The target was a TfoX/Sxy family protein from Caulobacteraceae.

Target sequence: MAVSEDFLTSVQELLAFVPELRARRMFGGASLYSGDVIFALLVDDVLYLKSDEKNAPEFEAAGLEPFIFVNKAGDEAPMPYRRAPDSVWDDEEEARRWAALGLDAALRARAKKSR

Starting nanobody, numbered sequentially along the chain: QVQLVESGGGLVQVGGSLRLSCVVSGSVIDLFGVGWYRQAPGKRREMVADILGLILTNYAGSVKGRFTISRDNAKKTSYLQMNNVKPEDTGVYYCRLYDGEKYWGQGTQVTVSS

In silico complex, binder last:
């Protein structure tokens, strides 16, 4: 499983407003960072944004499912990432709002680690 | 419900400064997203600046480096600091709240005199 170069390029253009946007390719996909803070995953040409308790209601109201990691043994583990809505691709305000929801969750997670 | 009240508008000389405030009241927990828009006579309302979440800030090119948007969640207030104002900054300035729905204030007039 991989993310296409075209999709990675499209997402980097879509999210160009994110400060210090960086992508890191990895087995099975790519990760997106703002500086050193990971806030998104690209898997099978799907954009997933960081989620947590505070932003989960936004995703749930939009019917956006969590990313489920499946290891080689077949065990399923939900990850704290949820699918971005399709509206981000044709509405710049939506792209900015949803990215902000993901970035905020990522920053909250960073703050918890530093305690 | 949610109400947005702008203040701080008025007459300002070219090159001067003005600070706009927008107080948000009603059933709002925090200010995830705040914005300022403006409308000159005969023109469409345009974005001036906004903040979305903790770190995303955007400015219209025509105000970048001159205007600064900020927010105080404890006071439920957003601010627009306008420095080095120009005649083209004249217009009605509207506060906006991004809270799942779009909320607008009634506007405050800014007039830049030469």
């Amino acid at each position: 499983m991989a993310v296409s170069e075209d999709f990675l390029t499209s997402v980097q253009e879509l999210l160009a407003f994110v400060p210090e946007l960086r992508a890191r390719r990895m087995f099975g996909g790519a990760s997106l960072y703002s500086g050193d803070v990971i806030f998104a995953l690209l898997v099978d040409d799907v954009l997933y944004l960081k989620s947590d308790e505070k932003n989960a209601p936004e995703f749930e109201a939009a019917g956006l499912e969590p990313f489920i990691f499946v290891n080689k043994a077949g065990d399923e583990a939900p990850m704290p990432y949820r699918r971005a809505p399709d509206s981000v691709w044709d509405d710049e305000e939506e792209a900015r709002r949803w990215a902000a929801l993901g970035l905020d969750a990522a920053l909250r997670a960073r703050a918890k680690k530093s305690r | 419900q949610v109400q947005l009240v702008e203040s701080g508008g008025g007459l300002v000389q070219v090159g001067g400064s003005l600070r706009l405030s927008c107080v948000v009241s009603g059933s709002v927990i925090d200010l995830f997203g705040v914005g300022w828009y403006r409308q000159a006579p005969g023109k469409r309302r345009e974005m001036v600046a906004d903040i979305l979440g903790l770190i995303l800030t955007n400015y219209a090119g025509s105000v970048k480096g001159r205007f600064t948007i900020s927010r105080d969640n404890a006071k439920k207030t957003s601010y627009l600091q306008m420095n080095n104002v120009k005649p083209e900054d004249t217009g009605v300035y509207y506060c906006r709240l991004y809270d799942g729905e779009k909320y607008w204030g009634q506007g405050t007039q800014v007039t830049v005199s030469s």

Every structure and every effect on binding described here was predicted by computer, and none was measured.

The first design, G53→L/I55→V/L56→F in the binder's CDR2, was predicted to be severely damaging. Originally, binder I55 and L56 had covered a hydrophobic patch formed by target F17, P19, A100, L103 and L107, while binder G53 grazed target A100 and D104. The variant could not be placed reliably on the target. Leucine may have been too bulky for the glycine's position, but any of the changes could have been responsible.

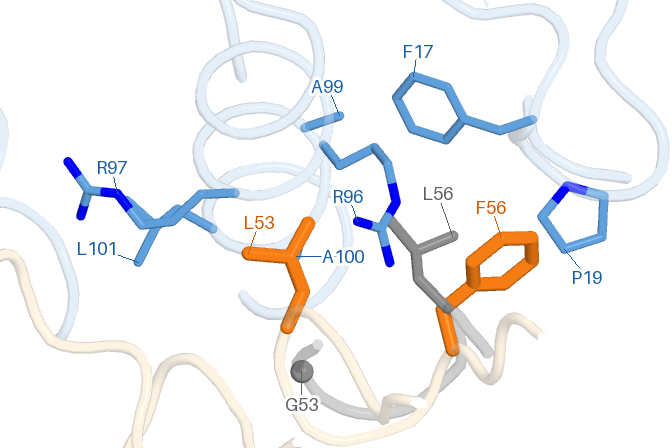
Binder L56→F/G53→L laid onto the earlier pose near target F17, P19 and A100, with old side chains in gray, new ones in orange and target residues in blue. Only one of the repeated predictions is pictured each time, with dashes for its possible hydrogen bonds; the text counts only contacts that most of the models share.

G33→L/L52→A, made from the starting nanobody, was predicted to be advantageous. In CDR1, L33 reached target E93, where glycine had made no lasting contact, and in CDR2 the smaller A52 still lay against target R96. Hydrogen bonds also appeared from the backbone of binder L56 to target R96 and from binder Y98 to target E94. Shifting bulk between the loops may have seated the binder better. This became the best design so far.

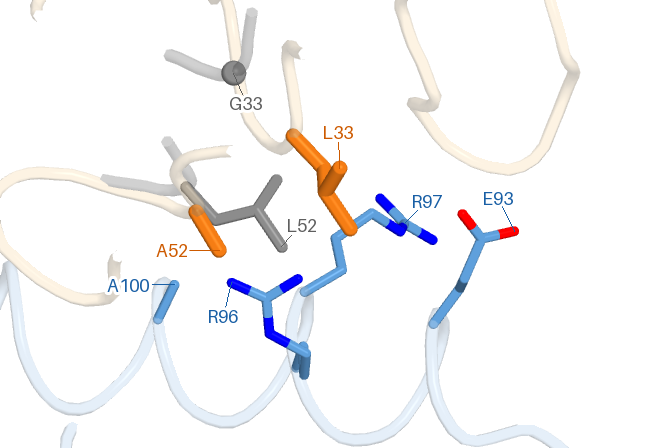
Binder L52→A/G33→L beside target E93, R96, R97 and A100.

Adding F32→L/T57→I was predicted to be helpful, and both changes were kept. Binder L32 retained the phenylalanine's contacts with target R97 and L101 and also reached A100, suggesting that leucine fitted this spot better than a flat ring. Binder D30 gained a salt bridge to target R97, though it approached the like-charged target E58. Binder position 57 only brushed target R96 before and after, but its contribution could not be separated out.

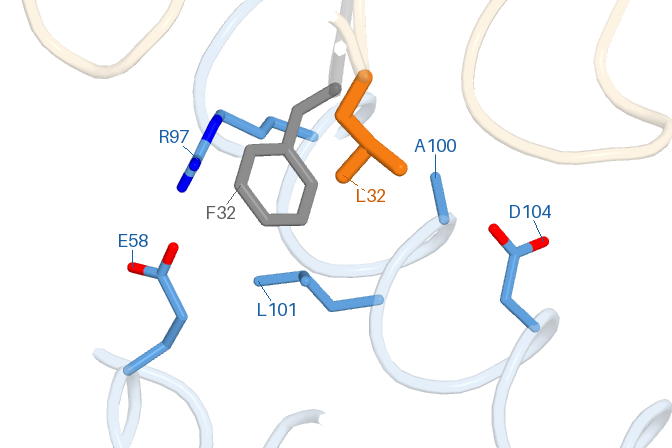
Binder F32→L among target R97, A100 and L101.

D50→W/G100→K was predicted to be very harmful. Binder D50 had formed a salt bridge with target R96, which the tryptophan hardly reached, and K100 in CDR3 found no stable partner. The binder shifted, losing the salt bridge from its D30 to target R97 and the contact of its L32 with target A100. A favorable charge pairing had apparently been given up for little in return.

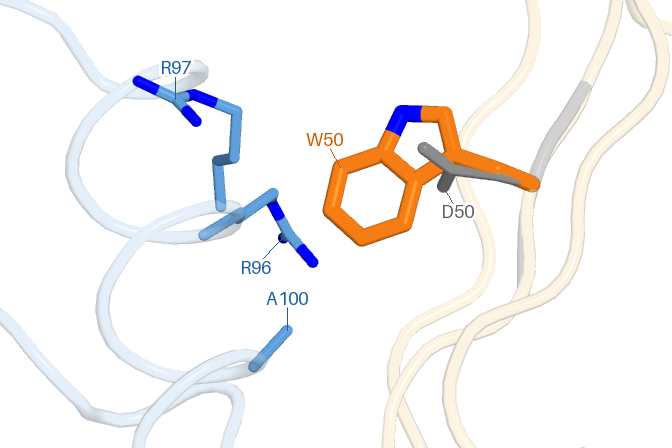
Binder D50→W near target R96, R97 and A100, with the old binder laid onto the new pose.

The CDR1 pair I29→Y/L33→W was predicted to be damaging. Both aromatics extended the interface: binder Y29 lay against target E58, and binder W33 spread from target E93 to R96 and R97. However, binder D30 lost its salt bridge to target R97, and binder L56 lost touch with target V18. Extra ring surface against flexible, charged side chains may not have repaid those losses.

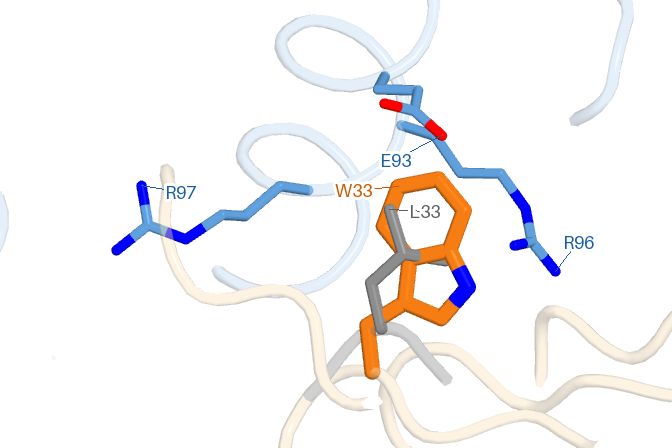
Binder L33→W beside target E93, R96 and R97.

D50→W/D99→N/G100→K was predicted to be strongly damaging. It removed the binder aspartate that paired with target R96 and made CDR3 more positive at positions that had skimmed target R97. No dependable binding arrangement emerged, so the lost salt bridge and the altered charge remained only possible explanations.

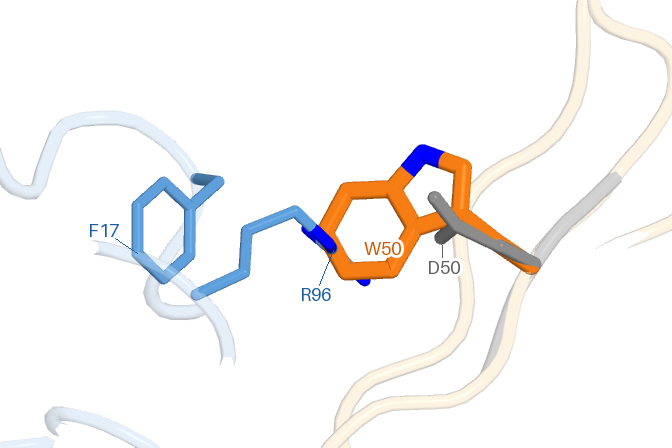
Binder D50→W laid onto the earlier pose near target F17 and R96.

A52→Y/Y98→R was predicted to be tolerated, with no clear gain, and was not carried forward. Binder Y52 rested on target R96 and R97, giving more contact than alanine had. Binder R98 replaced the tyrosine's hydrogen bond to target E94 with a salt bridge, but brought positive charge close to target R97, which also lost its contacts with binder D30 and L32. The gains and losses seemed to cancel.

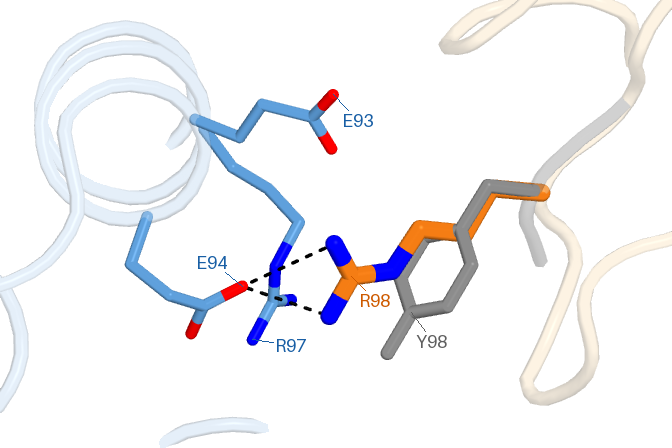
Binder Y98→R near target E93, E94 and R97, with the old binder laid onto the new pose.

D50→W/N58→D/G100→K was predicted to be advantageous and became the best design so far. Binder W50 traded the aspartate's salt bridge for packing against target F17 and R96, an aromatic ring and an arginine that are both natural partners for tryptophan. Salt bridges formed from binder K100 to target E58 and from binder K102 to target D91, and the framework residue Y37 hydrogen-bonded to target E93, although binder D30 let go of target R97.

Only N58→D distinguished this design from the very harmful D50→W/G100→K, so it made the difference in that setting. Its own contacts did not explain why, since binder D58 merely grazed target F17.

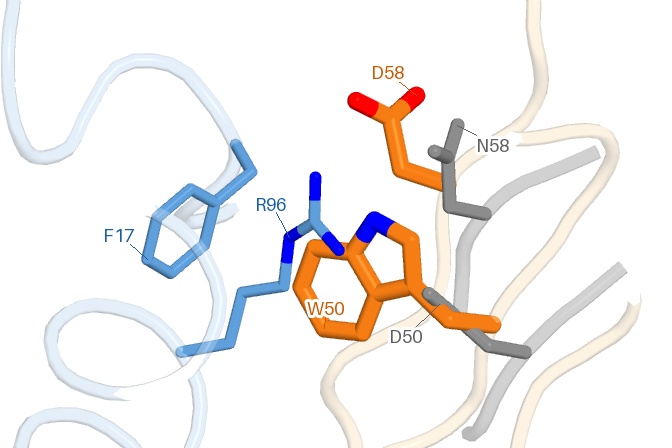
Binder D50→W/N58→D beside target F17 and R96.

L33→K/I55→V/K102→N was predicted to be highly damaging, and left no trustworthy placement to inspect. Binder L33 had lain against target E93 and R96, where a lysine might be repelled by the arginine. Valine shortened a side chain that had touched target L103 and L107, and asparagine could not sustain the salt bridges from binder K102 to target D91 and E93. Any of these could have contributed.

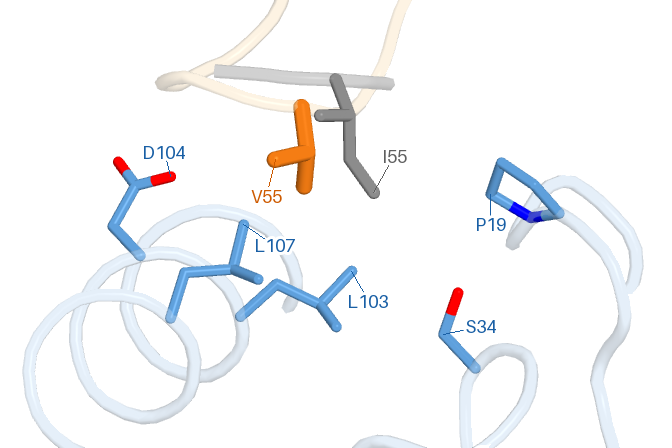
Binder I55→V near target P19, L103 and L107.

L33→M/Y98→K was predicted to be harmful. Binder M33 kept the leucine's contacts and added target R97, while salt bridges appeared from binder K98 to target E94 and from binder D99 to target R97. The tyrosine, however, had both hydrogen-bonded to target E94 and leaned on R97. Its broad ring may have been worth more than exposed charge pairs, though the methionine could also have carried a cost.

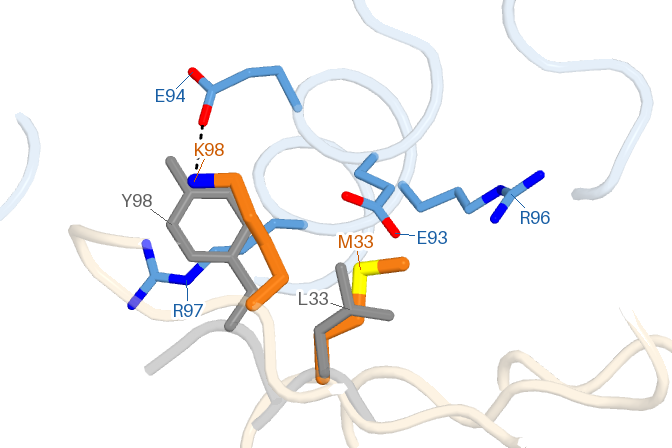
Binder Y98→K/L33→M beside target E93, E94, R96 and R97.

In CDR2, A52→I/G53→S was predicted to be severely harmful. Both small residues had sat at the edge of contact with the target helix around A100, and the variant had no reliable pose. A branched side chain may have crowded this spot, or the loop may have needed glycine's backbone freedom. Size at binder position 52 was unlikely to be the whole reason, because tyrosine had been tolerated there in an earlier design.

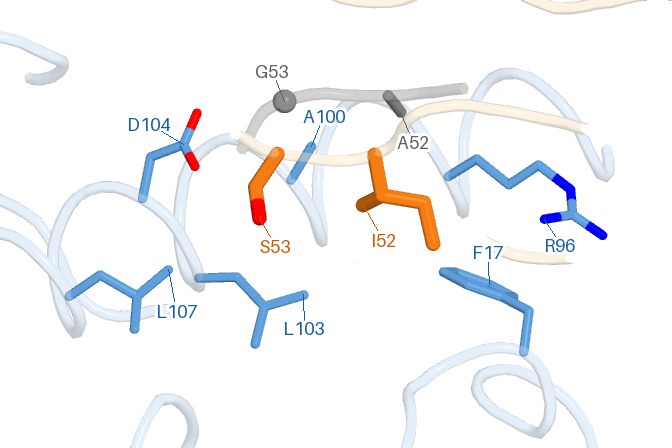
Binder A52→I/G53→S near target R96, A100 and D104.

W50→E/R96→H/D99→E in the binder was predicted to be damaging. Binder E50 formed a salt bridge with target R96, but gave up target F17 and sat close to the like-charged target E93. The binder's own R96 had formed a salt bridge with that same glutamate, which histidine replaced with a hydrogen bond. A new backbone hydrogen bond from binder E99 to target R97 apparently did not offset the lost packing and poorer charge match.

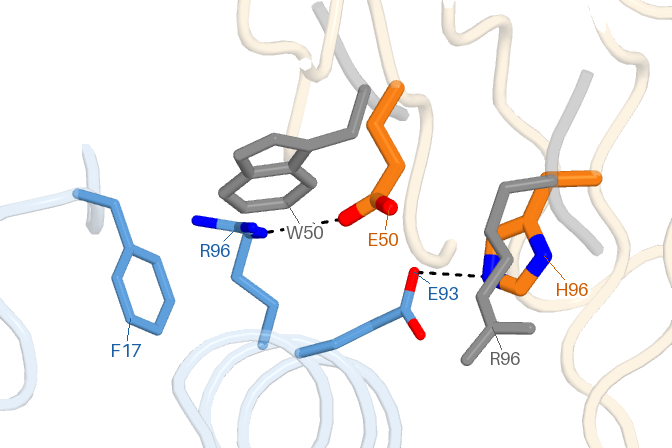
Binder W50→E/R96→H beside target F17, E93 and R96.

I55→F/L56→I was predicted to be very damaging, even though both positions stayed hydrophobic. Binder F55 kept target L107 but lost L103, and binder I56 no longer reached target V18 or A99. This patch therefore seemed sensitive to shape, with a rigid ring and a side chain branched nearer the backbone fitting less well than the original pair.

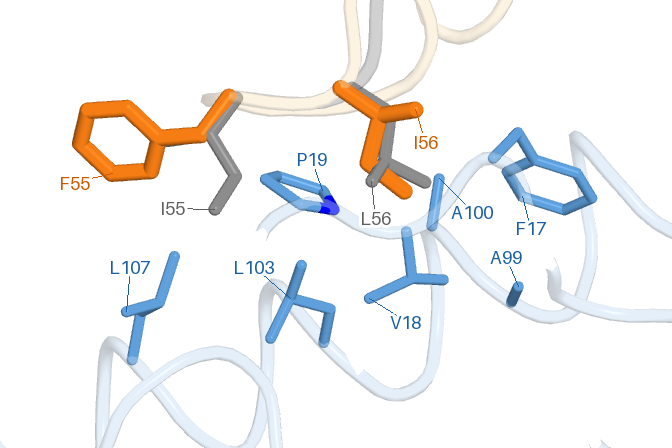
Binder L56→I/I55→F among target F17, V18, A99, L103 and L107.

W50→D/K102→T was predicted to be strongly harmful. Binder D50 recovered its salt bridge to target R96 at the expense of packing on F17, while binder T102 lost the lysine's pairing with target D91 and E93. Binder L33 and Y37 also came away from target E93. The design probably suffered from loosening its hold on the acidic and hydrophobic regions together.

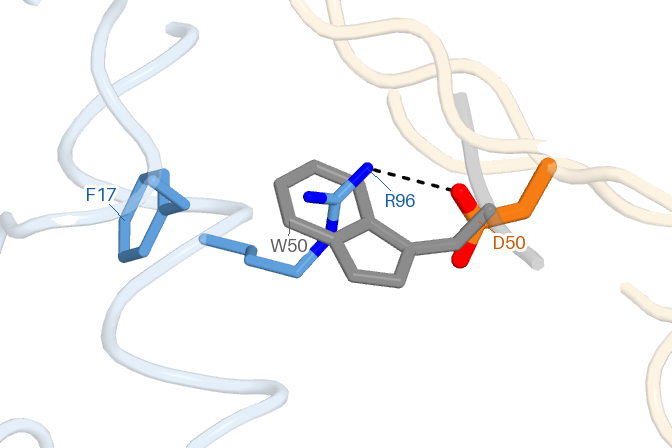
Binder W50→D beside target F17 and R96.

The binder changes L56→F/R96→F were predicted to be highly harmful. Binder F56 kept all the leucine's partners and added target P19, but its neighbor I55 slipped off target L107. Binder F96 still touched target E93, now without a salt bridge. Covering that carboxylate with a nonpolar ring was a plausible cost, although crowding at binder position 56 could not be excluded.

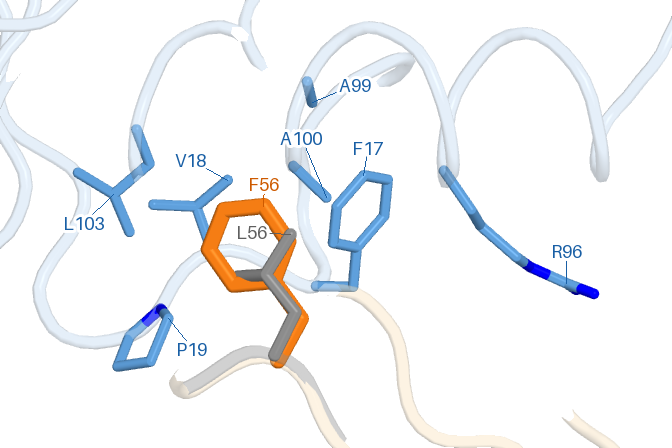
Binder L56→F among target F17, V18, P19, A99, A100 and L103.

L32→F/W50→D/A52→T was predicted to be severely damaging. Binder F32 and T52 both gained packing on target A100, and binder D50 again paired with target R96. Gone were the tryptophan's contact with target F17, the hydrogen bond from binder Y37 to target E93, and the contact of binder L56 with target V18. The same losses had accompanied the previous return to aspartate, suggesting that W50 helped support the surrounding interface.

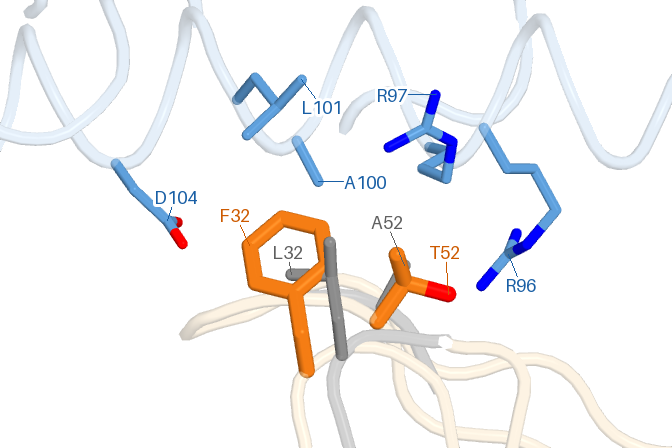
Binder L32→F/A52→T near target R96, R97, A100 and L101.

L54→A/I55→P was predicted to be very harmful. Binder A54 preserved the backbone hydrogen bond to target D104 but lost the leucine's packing against D104 and L107. Binder P55 still touched target L103 and L107. The lost side-chain surface, the constraint that proline places on a loop, or both may have accounted for the result.

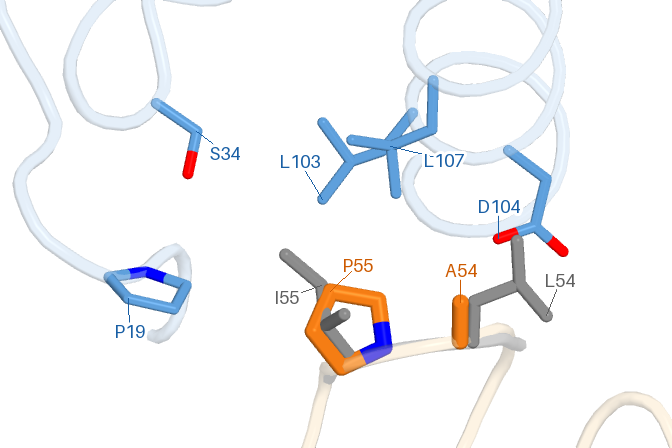
Binder I55→P/L54→A near target L103, D104 and L107.

The best design overall carried F32→L/G33→L/D50→W/L52→A/T57→I/N58→D/G100→K. Together these changes were predicted to be strongly advantageous over the starting nanobody, and the interface was modelled with confidence.

Final sequence: QVQLVESGGGLVQVGGSLRLSCVVSGSVIDLLLVGWYRQAPGKRREMVAWIAGLILIDYAGSVKGRFTISRDNAKKTSYLQMNNVKPEDTGVYYCRLYDKEKYWGQGTQVTVSS

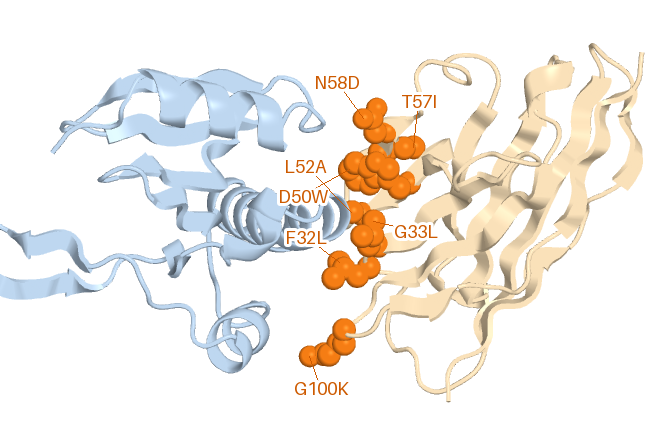
The whole final complex, with the target in pale blue, the binder in pale orange and side chains that differ from the start as orange spheres.

The predictions favored a binder that covered the target's hydrophobic patch with closely fitting aliphatic side chains. Binder L54 and I55 lay on target L107, with L54 also making a backbone hydrogen bond to target D104, and binder L56 sat among target F17, V18, A99, A100 and L103. In CDR1, the favored designs had leucine at position 32 against target R97 and L101, and at position 33 against target E93 and R96. Binder W50 spanned target F17 and R96, but was favored only in the company of binder D58 and K100.

Against the target's acidic residues, the predictions favored positive charges and hydrogen-bonding aromatics: binder R96 and Y37 at target E93, binder K102 at target D91 and E93, binder K100 at target E58, and binder Y98 at target E94.

They disfavored designs that replaced binder G53, reshaped binder positions 54 to 56, removed the positive charge at binder 96 or 102, or put an acid back at binder 50 once the tryptophan was established. Larger residues and added salt bridges did not reliably improve predicted binding. Because every design combined several changes, these preferences were better supported for the combinations than for any single residue.